Designing a minibinder against archaeal ribosomal protein eL18

A glutamate projects from a strand in the middle of the binding site on archaeal eL18, a protein of the large ribosomal subunit. Facing it is a helical minibinder of 94 residues. All structures and binding effects described here are predicted by computation, and none is measured in a laboratory.

Target sequence: MSKKNPRIRKLVKKLKQKSHQEGTKIWKDIAERLEKPRSNYSEVNISKINRHVKEGEDIIVPGKVLGSGRLEKPVNIAALDFSDTAITKIKQADGEHLSIEELIQKNPKGSGITIIG

Starting binder: DLEAMVERIPGFPEELRERAALLLDRARDLIRRYEEAERLARGEARRELERLRAEVVDAFAALLRERTDENFQRYFDAMGRLRRRARRILRAAQ

Predicted complex (target, then binder):
Amino acid sequence: MSKKNPRIRKLVKKLKQKSHQEGTKIWKDIAERLEKPRSNYSEVNISKINRHVKEGEDIIVPGKVLGSGRLEKPVNIAALDFSDTAITKIKQADGEHLSIEELIQKNPKGSGITIIG
Amino acid sequence: DLEAMVERIPGFPEELRERAALLLDRARDLIRRYEEAERLARGEARRELERLRAEVVDAFAALLRERTDENFQRYFDAMGRLRRRARRILRAAQ
Repeated sequence: MSKKNPRIRKLVKKLKQKSHQEGTKIWKDIAERLEKPRSNYSEVNISKINRHVKEGEDIIVPGKVLGSGRLEKPVNIAALDFSDTAITKIKQADGEHLSIEELIQKNPKGSGITIIG
Repeated sequence: DLEAMVERIPGFPEELRERAALLLDRARDLIRRYEEAERLARGEARRELERLRAEVVDAFAALLRERTDENFQRYFDAMGRLRRRARRILRAAQ
């Protein structure tokens, strides 16, 4: 088996440390997903996000956000990666795209974060 | 003064380097959006823009006094609210 990408290894370590520090399970849950092979990572279109979120919500996709569909609400979306189209649509809806590392800094306890994917 | 944020954030301690980088990136984007929107805003839109600006300044001052996770999140979210309002003003003018 190939070794994990160094960024992913560092991110997994950070997630586990944060889960322990805050006493919350969400970061450990994401870390365990990212320890699996890359073929198991989520690929989630904007349309799916639009159906499941509320305005202003923090969400995390353990994988890549793709640009198909419409986003009609300002949401804060964290993921490993975004297509250029997805980034454009998130900005057009007055939302923010973030790395998972950035979401940890924004919301260390993980309160109110919805996992999609 | 929103520009004070860009001047003061780089002086944060090294252990806060990643958090400071996130704040600086968001502060620079915010200042650009705010300056564009301020030139266009009138009436109630202008008053709301000014109120949200004051919230950002107050949150930043609190963060400078005490660099807790709560104050970081308060400041980050205040910047988001002002930026969102500014973008809506800019879009309405197009």

That glutamate is target Glu96, and the binder meets it and its surroundings with helices 2 and 4. Each variant is made from, and compared with, the parent sequence, meaning the best design up to that point.

Q: Binder Arg83, on helix 4, lies against target Glu96 and forms a salt bridge with it. What does R83N do?

A: The variant ranks lower, and its position on the target is uncertain. The shorter, neutral asparagine probably cannot make up for the lost charge pair in this setting.

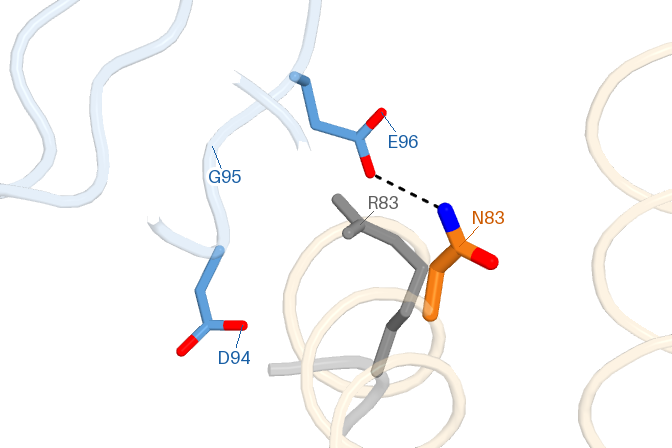
R83N, with the old side chain gray, the new one orange, and target Asp94, Gly95 and Glu96 blue. Throughout, dashed lines are the polar contacts of just the one model drawn; only those that persist from model to model count as bonds in the text.

Q: Binder Arg26, on helix 2, forms salt bridges with target Glu96 and Glu102, while binder Arg88 grazes target Asp94. How do R26Y and R88D fare together?

A: Predicted affinity decreases, and no reliable complex emerges. Removing positive charge opposite an acidic surface is a plausible cause, though neither replacement is isolated.

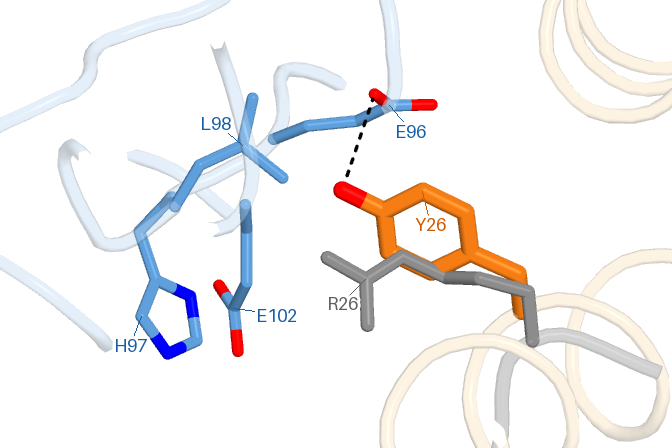
R26Y beside target Glu96, His97, Leu98 and Glu102.

Q: Binder Arg19, on helix 2, hydrogen-bonds to target Gln105, and binder Phe76, on helix 4, rests on target Lys106. What follows from R19K with F76Y?

A: The pair ranks higher and is carried forward. Lys19 keeps a bond to the Gln105 backbone, while Tyr76 retains Lys106 and adds a hydrogen bond to target Glu96. The new hydroxyl may suit these acidic surroundings, but either replacement could be responsible.

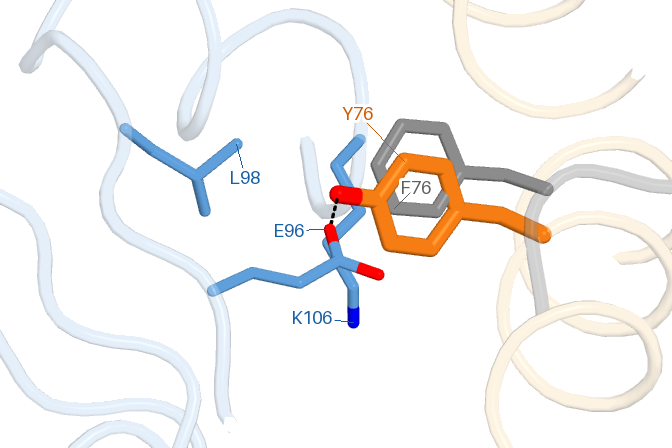
F76Y with target Glu96, Leu98 and Lys106.

Q: Binder Leu22, on helix 2, sits against target Glu102. What is the effect of L22F?

A: Computed binding goes down sharply. The binder has no dependable placement, so contacts cannot explain the result, although the ring may be hard to accommodate in this parent sequence.

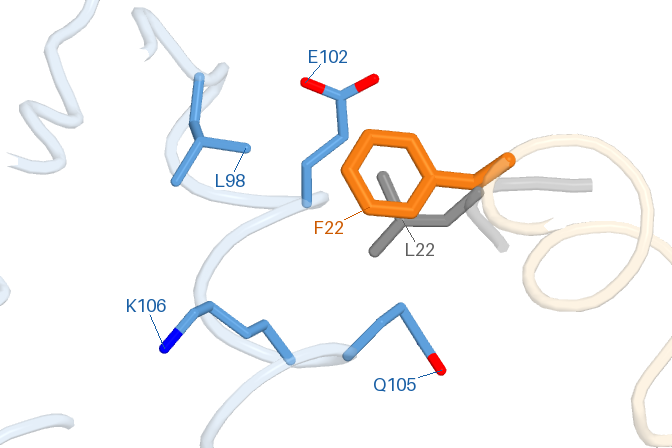
L22F overlaid on the parent's pose, near target Leu98, Glu102, Gln105 and Lys106.

Q: Binder Gly80, on helix 4, only brushes target Glu96. How does G80F compare?

A: The calculation favors it, and Phe80 joins the parent sequence. Its ring lies across target Asn76, Glu96, Leu98 and Lys106, and binder Arg26 gains a hydrogen bond to the backbone of target His97. The ring probably fills space that glycine leaves empty.

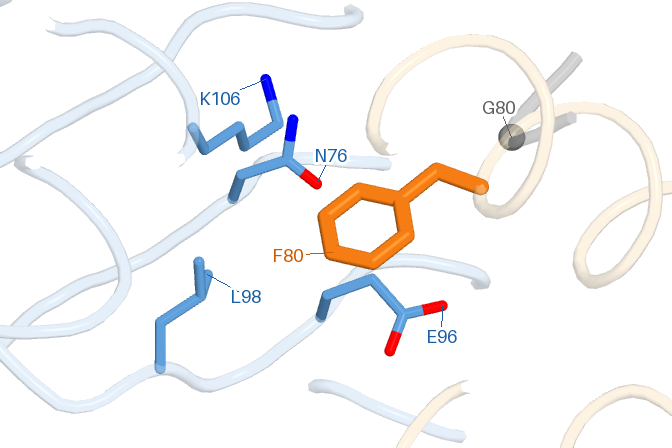
G80F among target Asn76, Glu96, Leu98 and Lys106.

Q: With Phe80 present, what happens when L22F replaces the binder leucine that touches target Glu102?

A: Predicted affinity increases, and Phe22 is kept. It reaches target Glu101 and Gln105 as well as Glu102, while binder Arg87 gains a salt bridge to target Glu96. Only G80F separates this variant from the earlier L22F, so Phe80 may seat the binder in a way that accommodates the second ring.

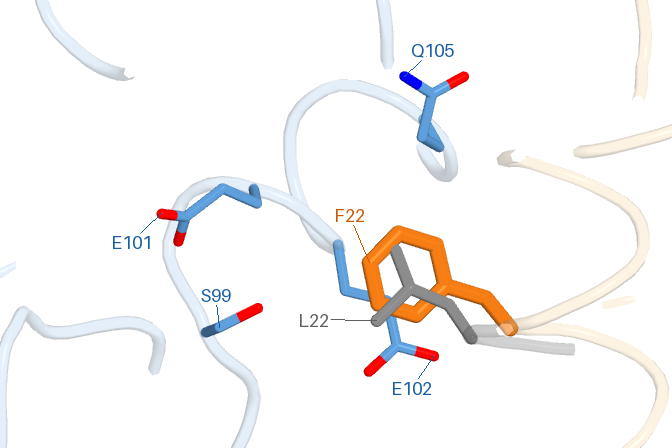
L22F beside target Ser99, Glu101, Glu102 and Gln105.

Q: Binder Arg84, on helix 4, touches target loop residues Pro74 and Asp94 and hydrogen-bonds to the Asp94 backbone. What does R84W do?

A: It ranks far lower, with no trustworthy bound arrangement. A rigid, neutral indole may fit these loops less well than a flexible, positive side chain.

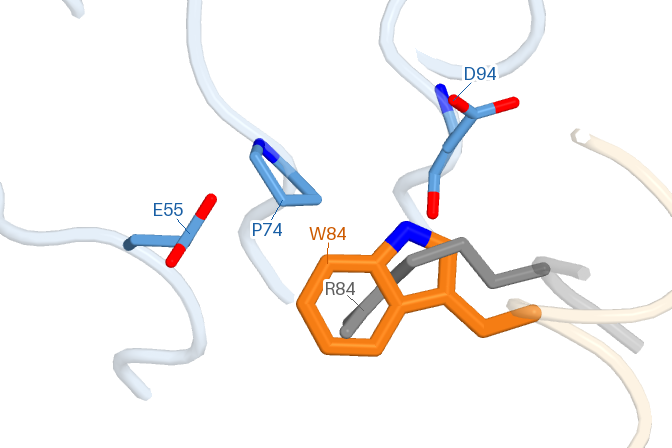
R84W near target Glu55, Pro74 and Asp94.

Q: Binder Phe80 now contacts target Asn76, Glu96 and Lys106. How does F80Q fare?

A: The variant is strongly disfavored, and its docking is unresolved. Flexible, polar glutamine presumably cannot supply the ring's broad packing surface.

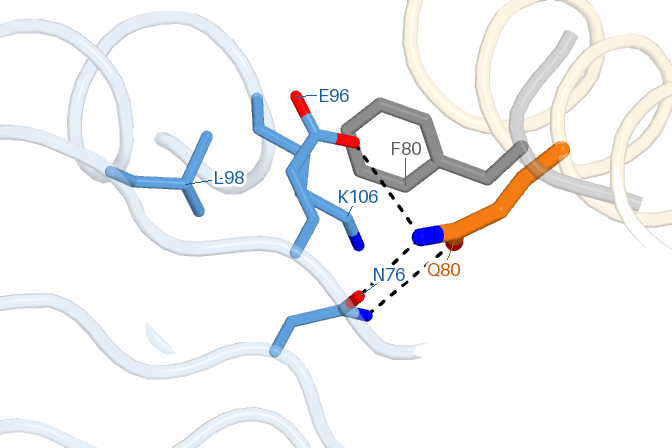
F80Q with target Asn76, Glu96, Leu98 and Lys106.

Q: What if F80V replaces that same ring against target Asn76, Glu96 and Lys106?

A: Computed binding goes down steeply. Val80 reaches only Glu96, and binder Arg26 loses its links to target Glu96 and His97. Hydrophobic character alone seems insufficient without the ring's size and shape.

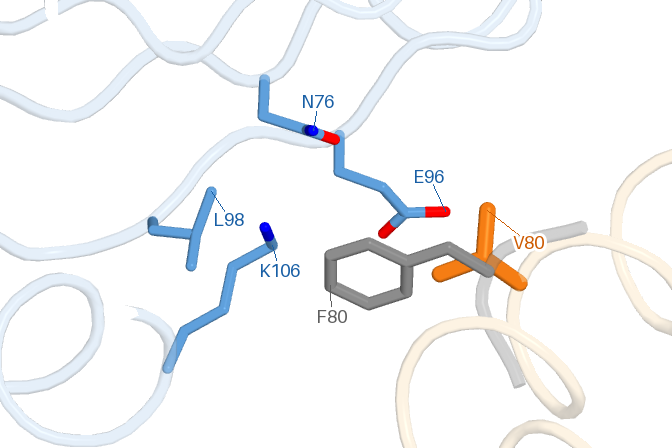
F80V with target Asn76, Glu96, Leu98 and Lys106.

Q: R84Y puts tyrosine where the binder's arginine meets target Pro74 and Asp94. What is the result?

A: This variant is far inferior by the score and cannot be placed with confidence. As with tryptophan, added bulk or lost charge may be the cause.

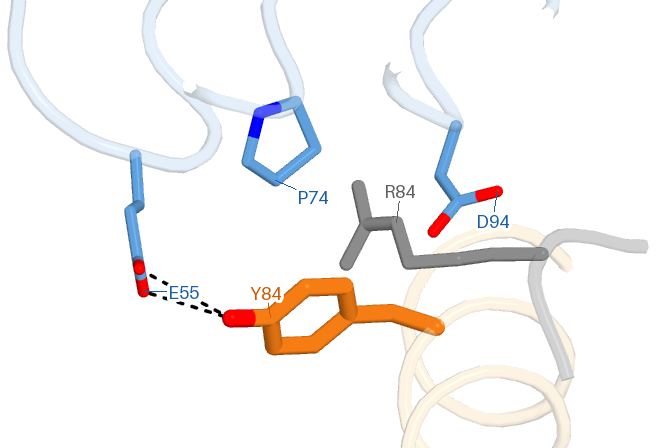
R84Y near target Glu55, Pro74 and Asp94.

Q: Binder Phe22 touches target Glu101, Glu102 and Gln105. Binder Tyr76 now hydrogen-bonds to Glu102 and leans on target Lys106. What do F22K and Y76S do together?

A: Predicted affinity decreases greatly, leaving no well-defined complex. Lysine might complement the glutamates, but the combined loss of aromatic packing probably outweighs any such benefit.

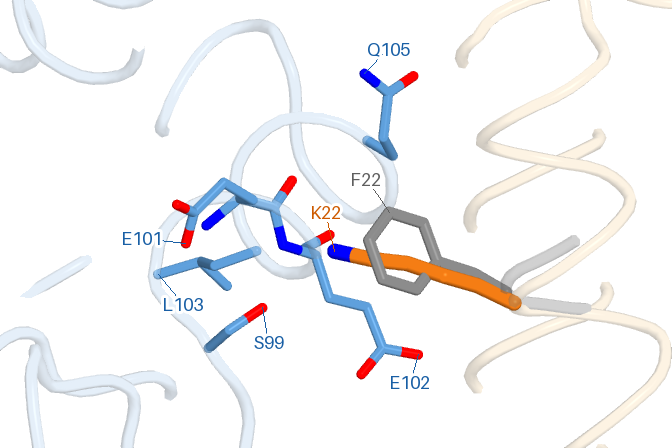
F22K overlaid on the parent's pose, near target Glu101, Glu102 and Gln105.

Q: How does Y76Q alone fare, replacing the binder tyrosine that lies against target Glu102 and Lys106?

A: It ranks much lower, with an uncertain binding mode. Glutamine can form hydrogen bonds too, so the result suggests that the ring's shape and reach matter.

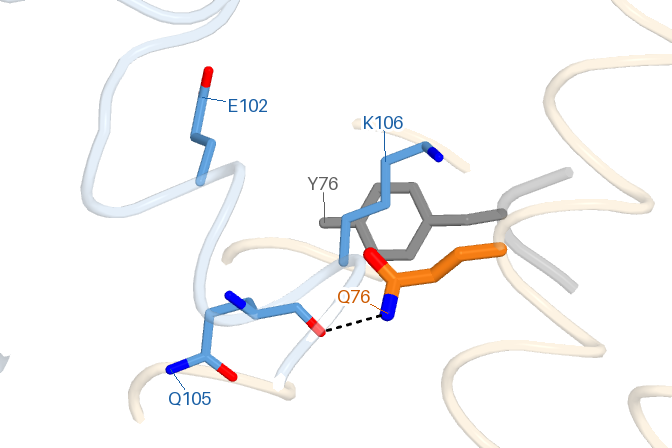
Y76Q beside target Glu102, Gln105 and Lys106.

Q: Binder Arg83 still forms its salt bridge with target Glu96. What does R83N do in the current parent sequence?

A: The ranking is essentially unchanged, and Arg83 stays. Asn83 hydrogen-bonds to Glu96, while binder Arg84 loses its bond to the backbone of target Asp94. Contacts acquired since the starting design may make the salt bridge dispensable.

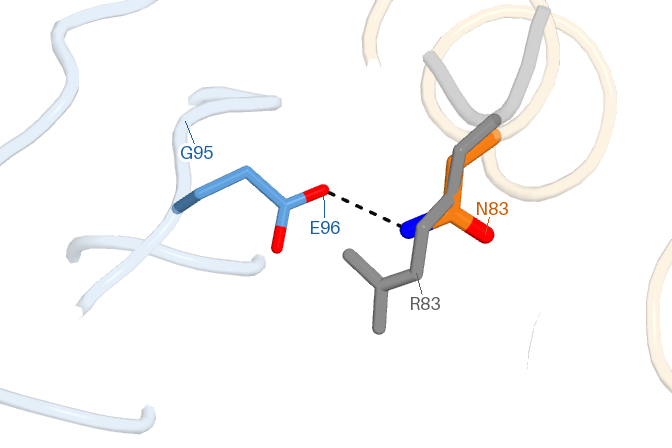
R83N beside target Gly95 and Glu96.

Q: Binder Arg84 touches target Pro74 and Asp94, and binder Arg91 forms a salt bridge with that aspartate. What comes of R84V with R91S?

A: The calculation heavily disfavors the pair and finds no convincing placement. Lost positive charge around Asp94 is a likely reason, though each replacement's share is unknown.

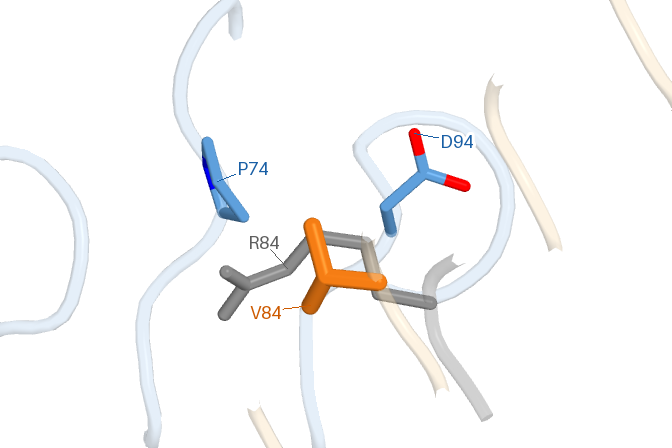
R84V near target Pro74 and Asp94.

Q: Binder Arg26 links to target Glu96, Glu102 and the His97 backbone, while binder Arg84 meets target Pro74 and Asp94. How does R26Y with R84Y compare?

A: It is far inferior by the score, with no reliable geometry. R84Y alone already carries a large penalty, so this says little about R26Y.

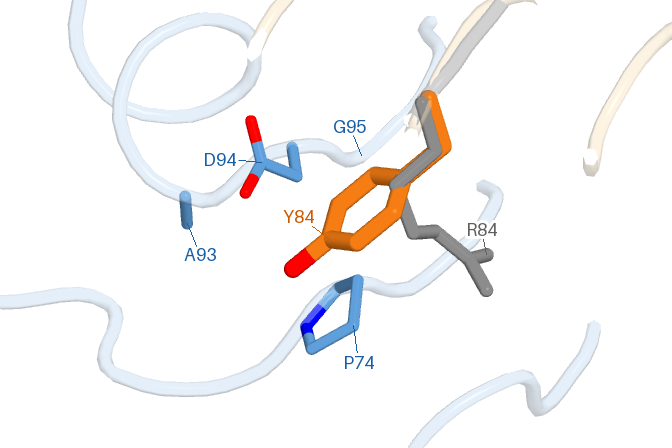
R84Y overlaid on the parent's pose, near target Pro74, Ala93, Asp94 and Gly95.

Q: What about R26H alone, replacing the binder arginine that spans target Glu96, His97 and Glu102?

A: Computed binding goes down markedly, and the binder's position is unclear. Histidine is shorter and mostly neutral, so it probably cannot bridge the glutamates.

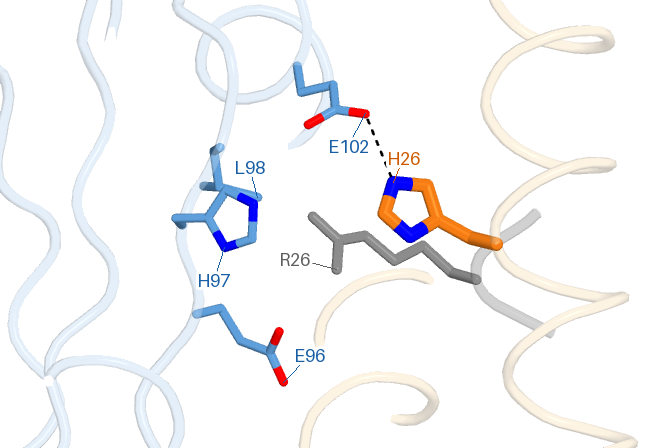
R26H with target Glu96, His97, Leu98 and Glu102.

Q: Binder Lys19 hydrogen-bonds to target Gln105, and binder Tyr76 to target Glu102. What is the effect of K19H with Y76Q?

A: The variant ranks far lower and yields no credible complex. Y76Q could account for that by itself, leaving the effect of His19 unknown.

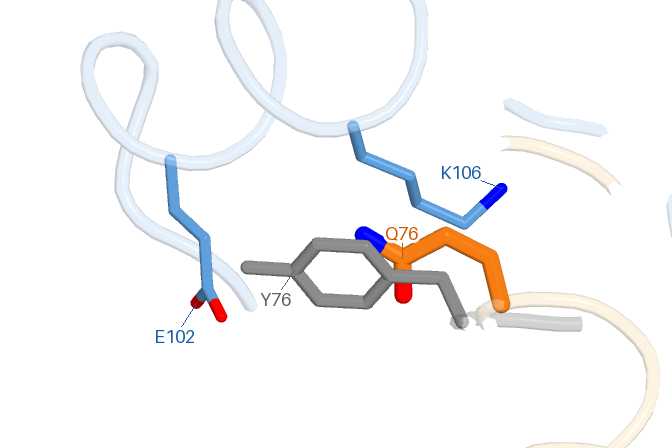
Y76Q overlaid on the parent's pose, beside target Glu102 and Lys106.

Q: Binder Gln73, on helix 4, rests against target Asn107. What does Q73A do?

A: Computed binding goes up, and Ala73 enters the parent sequence. It touches target Pro108, while binder Asp69 gains a salt bridge to target Lys18. Binder Phe72 and Phe80 also reach target Gln105 and Leu98, respectively. Although some contacts elsewhere are lost, the small side chain may let this stretch of helix settle closer.

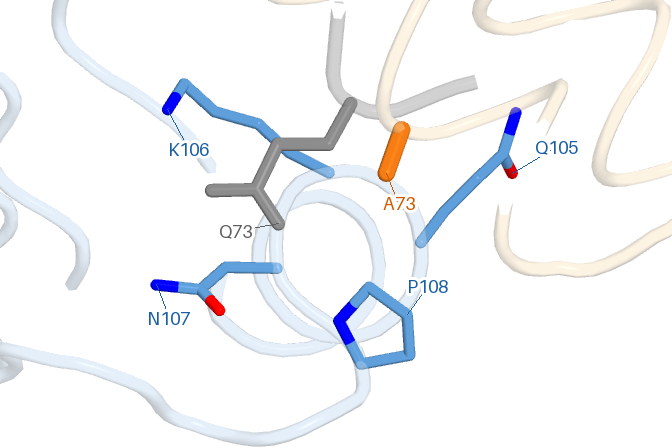
Q73A near target Gln105, Lys106, Asn107 and Pro108.

Q: Binder Tyr76 now hydrogen-bonds to target Glu102 and Gln105 and lies along target Lys106. How does Y76F fare?

A: Predicted affinity decreases sharply, so tyrosine stays. Phe76 still touches those residues, plus target Leu98, but the hydrogen bonds are gone. Since only the hydroxyl is removed, those bonds are the likeliest explanation.

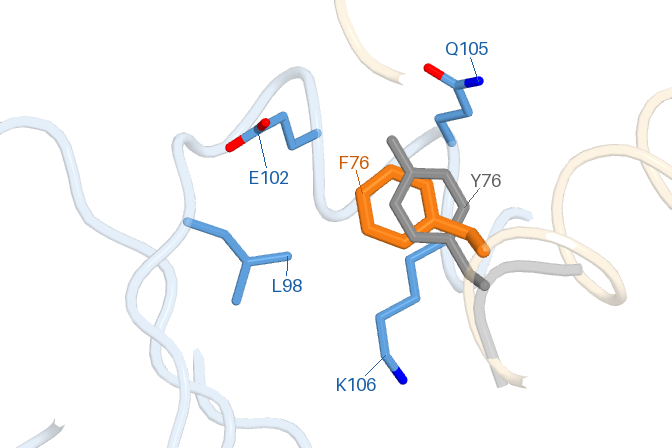
Y76F among target Leu98, Glu102, Gln105 and Lys106.

The best design overall carries R19K, L22F, Q73A, F76Y and G80F. It ranks far higher than the start, and its interface is predicted with confidence.

Final binder: DLEAMVERIPGFPEELREKAAFLLDRARDLIRRYEEAERLARGEARRELERLRAEVVDAFAALLRERTDENFARYYDAMFRLRRRARRILRAAQ

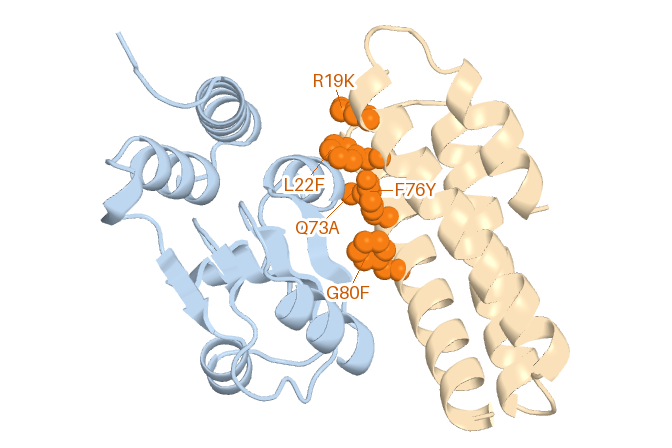
The whole final complex, with the target pale blue, the binder pale orange and side chains that differ from the start as orange spheres.

Against this target, the predictions favor an aromatic center flanked by positive side chains. Binder position 80 does best with a broad ring over target Asn76, Glu96, Leu98 and Lys106. Binder position 76 calls for tyrosine, with both its ring and its hydroxyl engaging target Glu102 and Gln105. Phenylalanine at binder position 22 is favored only once Phe80 is present, and a small alanine at binder position 73 suits target Pro108.

Around that center, the predictions favor binder Arg26 between target Glu96 and Glu102, and binder Arg84 beside target Pro74, with neighboring arginines pairing with target Asp94. Binder position 83 tolerates asparagine once the aromatic center is in place. The replacements to avoid, by these calculations, are those that shrink the central rings, remove the tyrosine hydroxyl, give up arginine at binder position 26 or put an aromatic residue at binder position 84.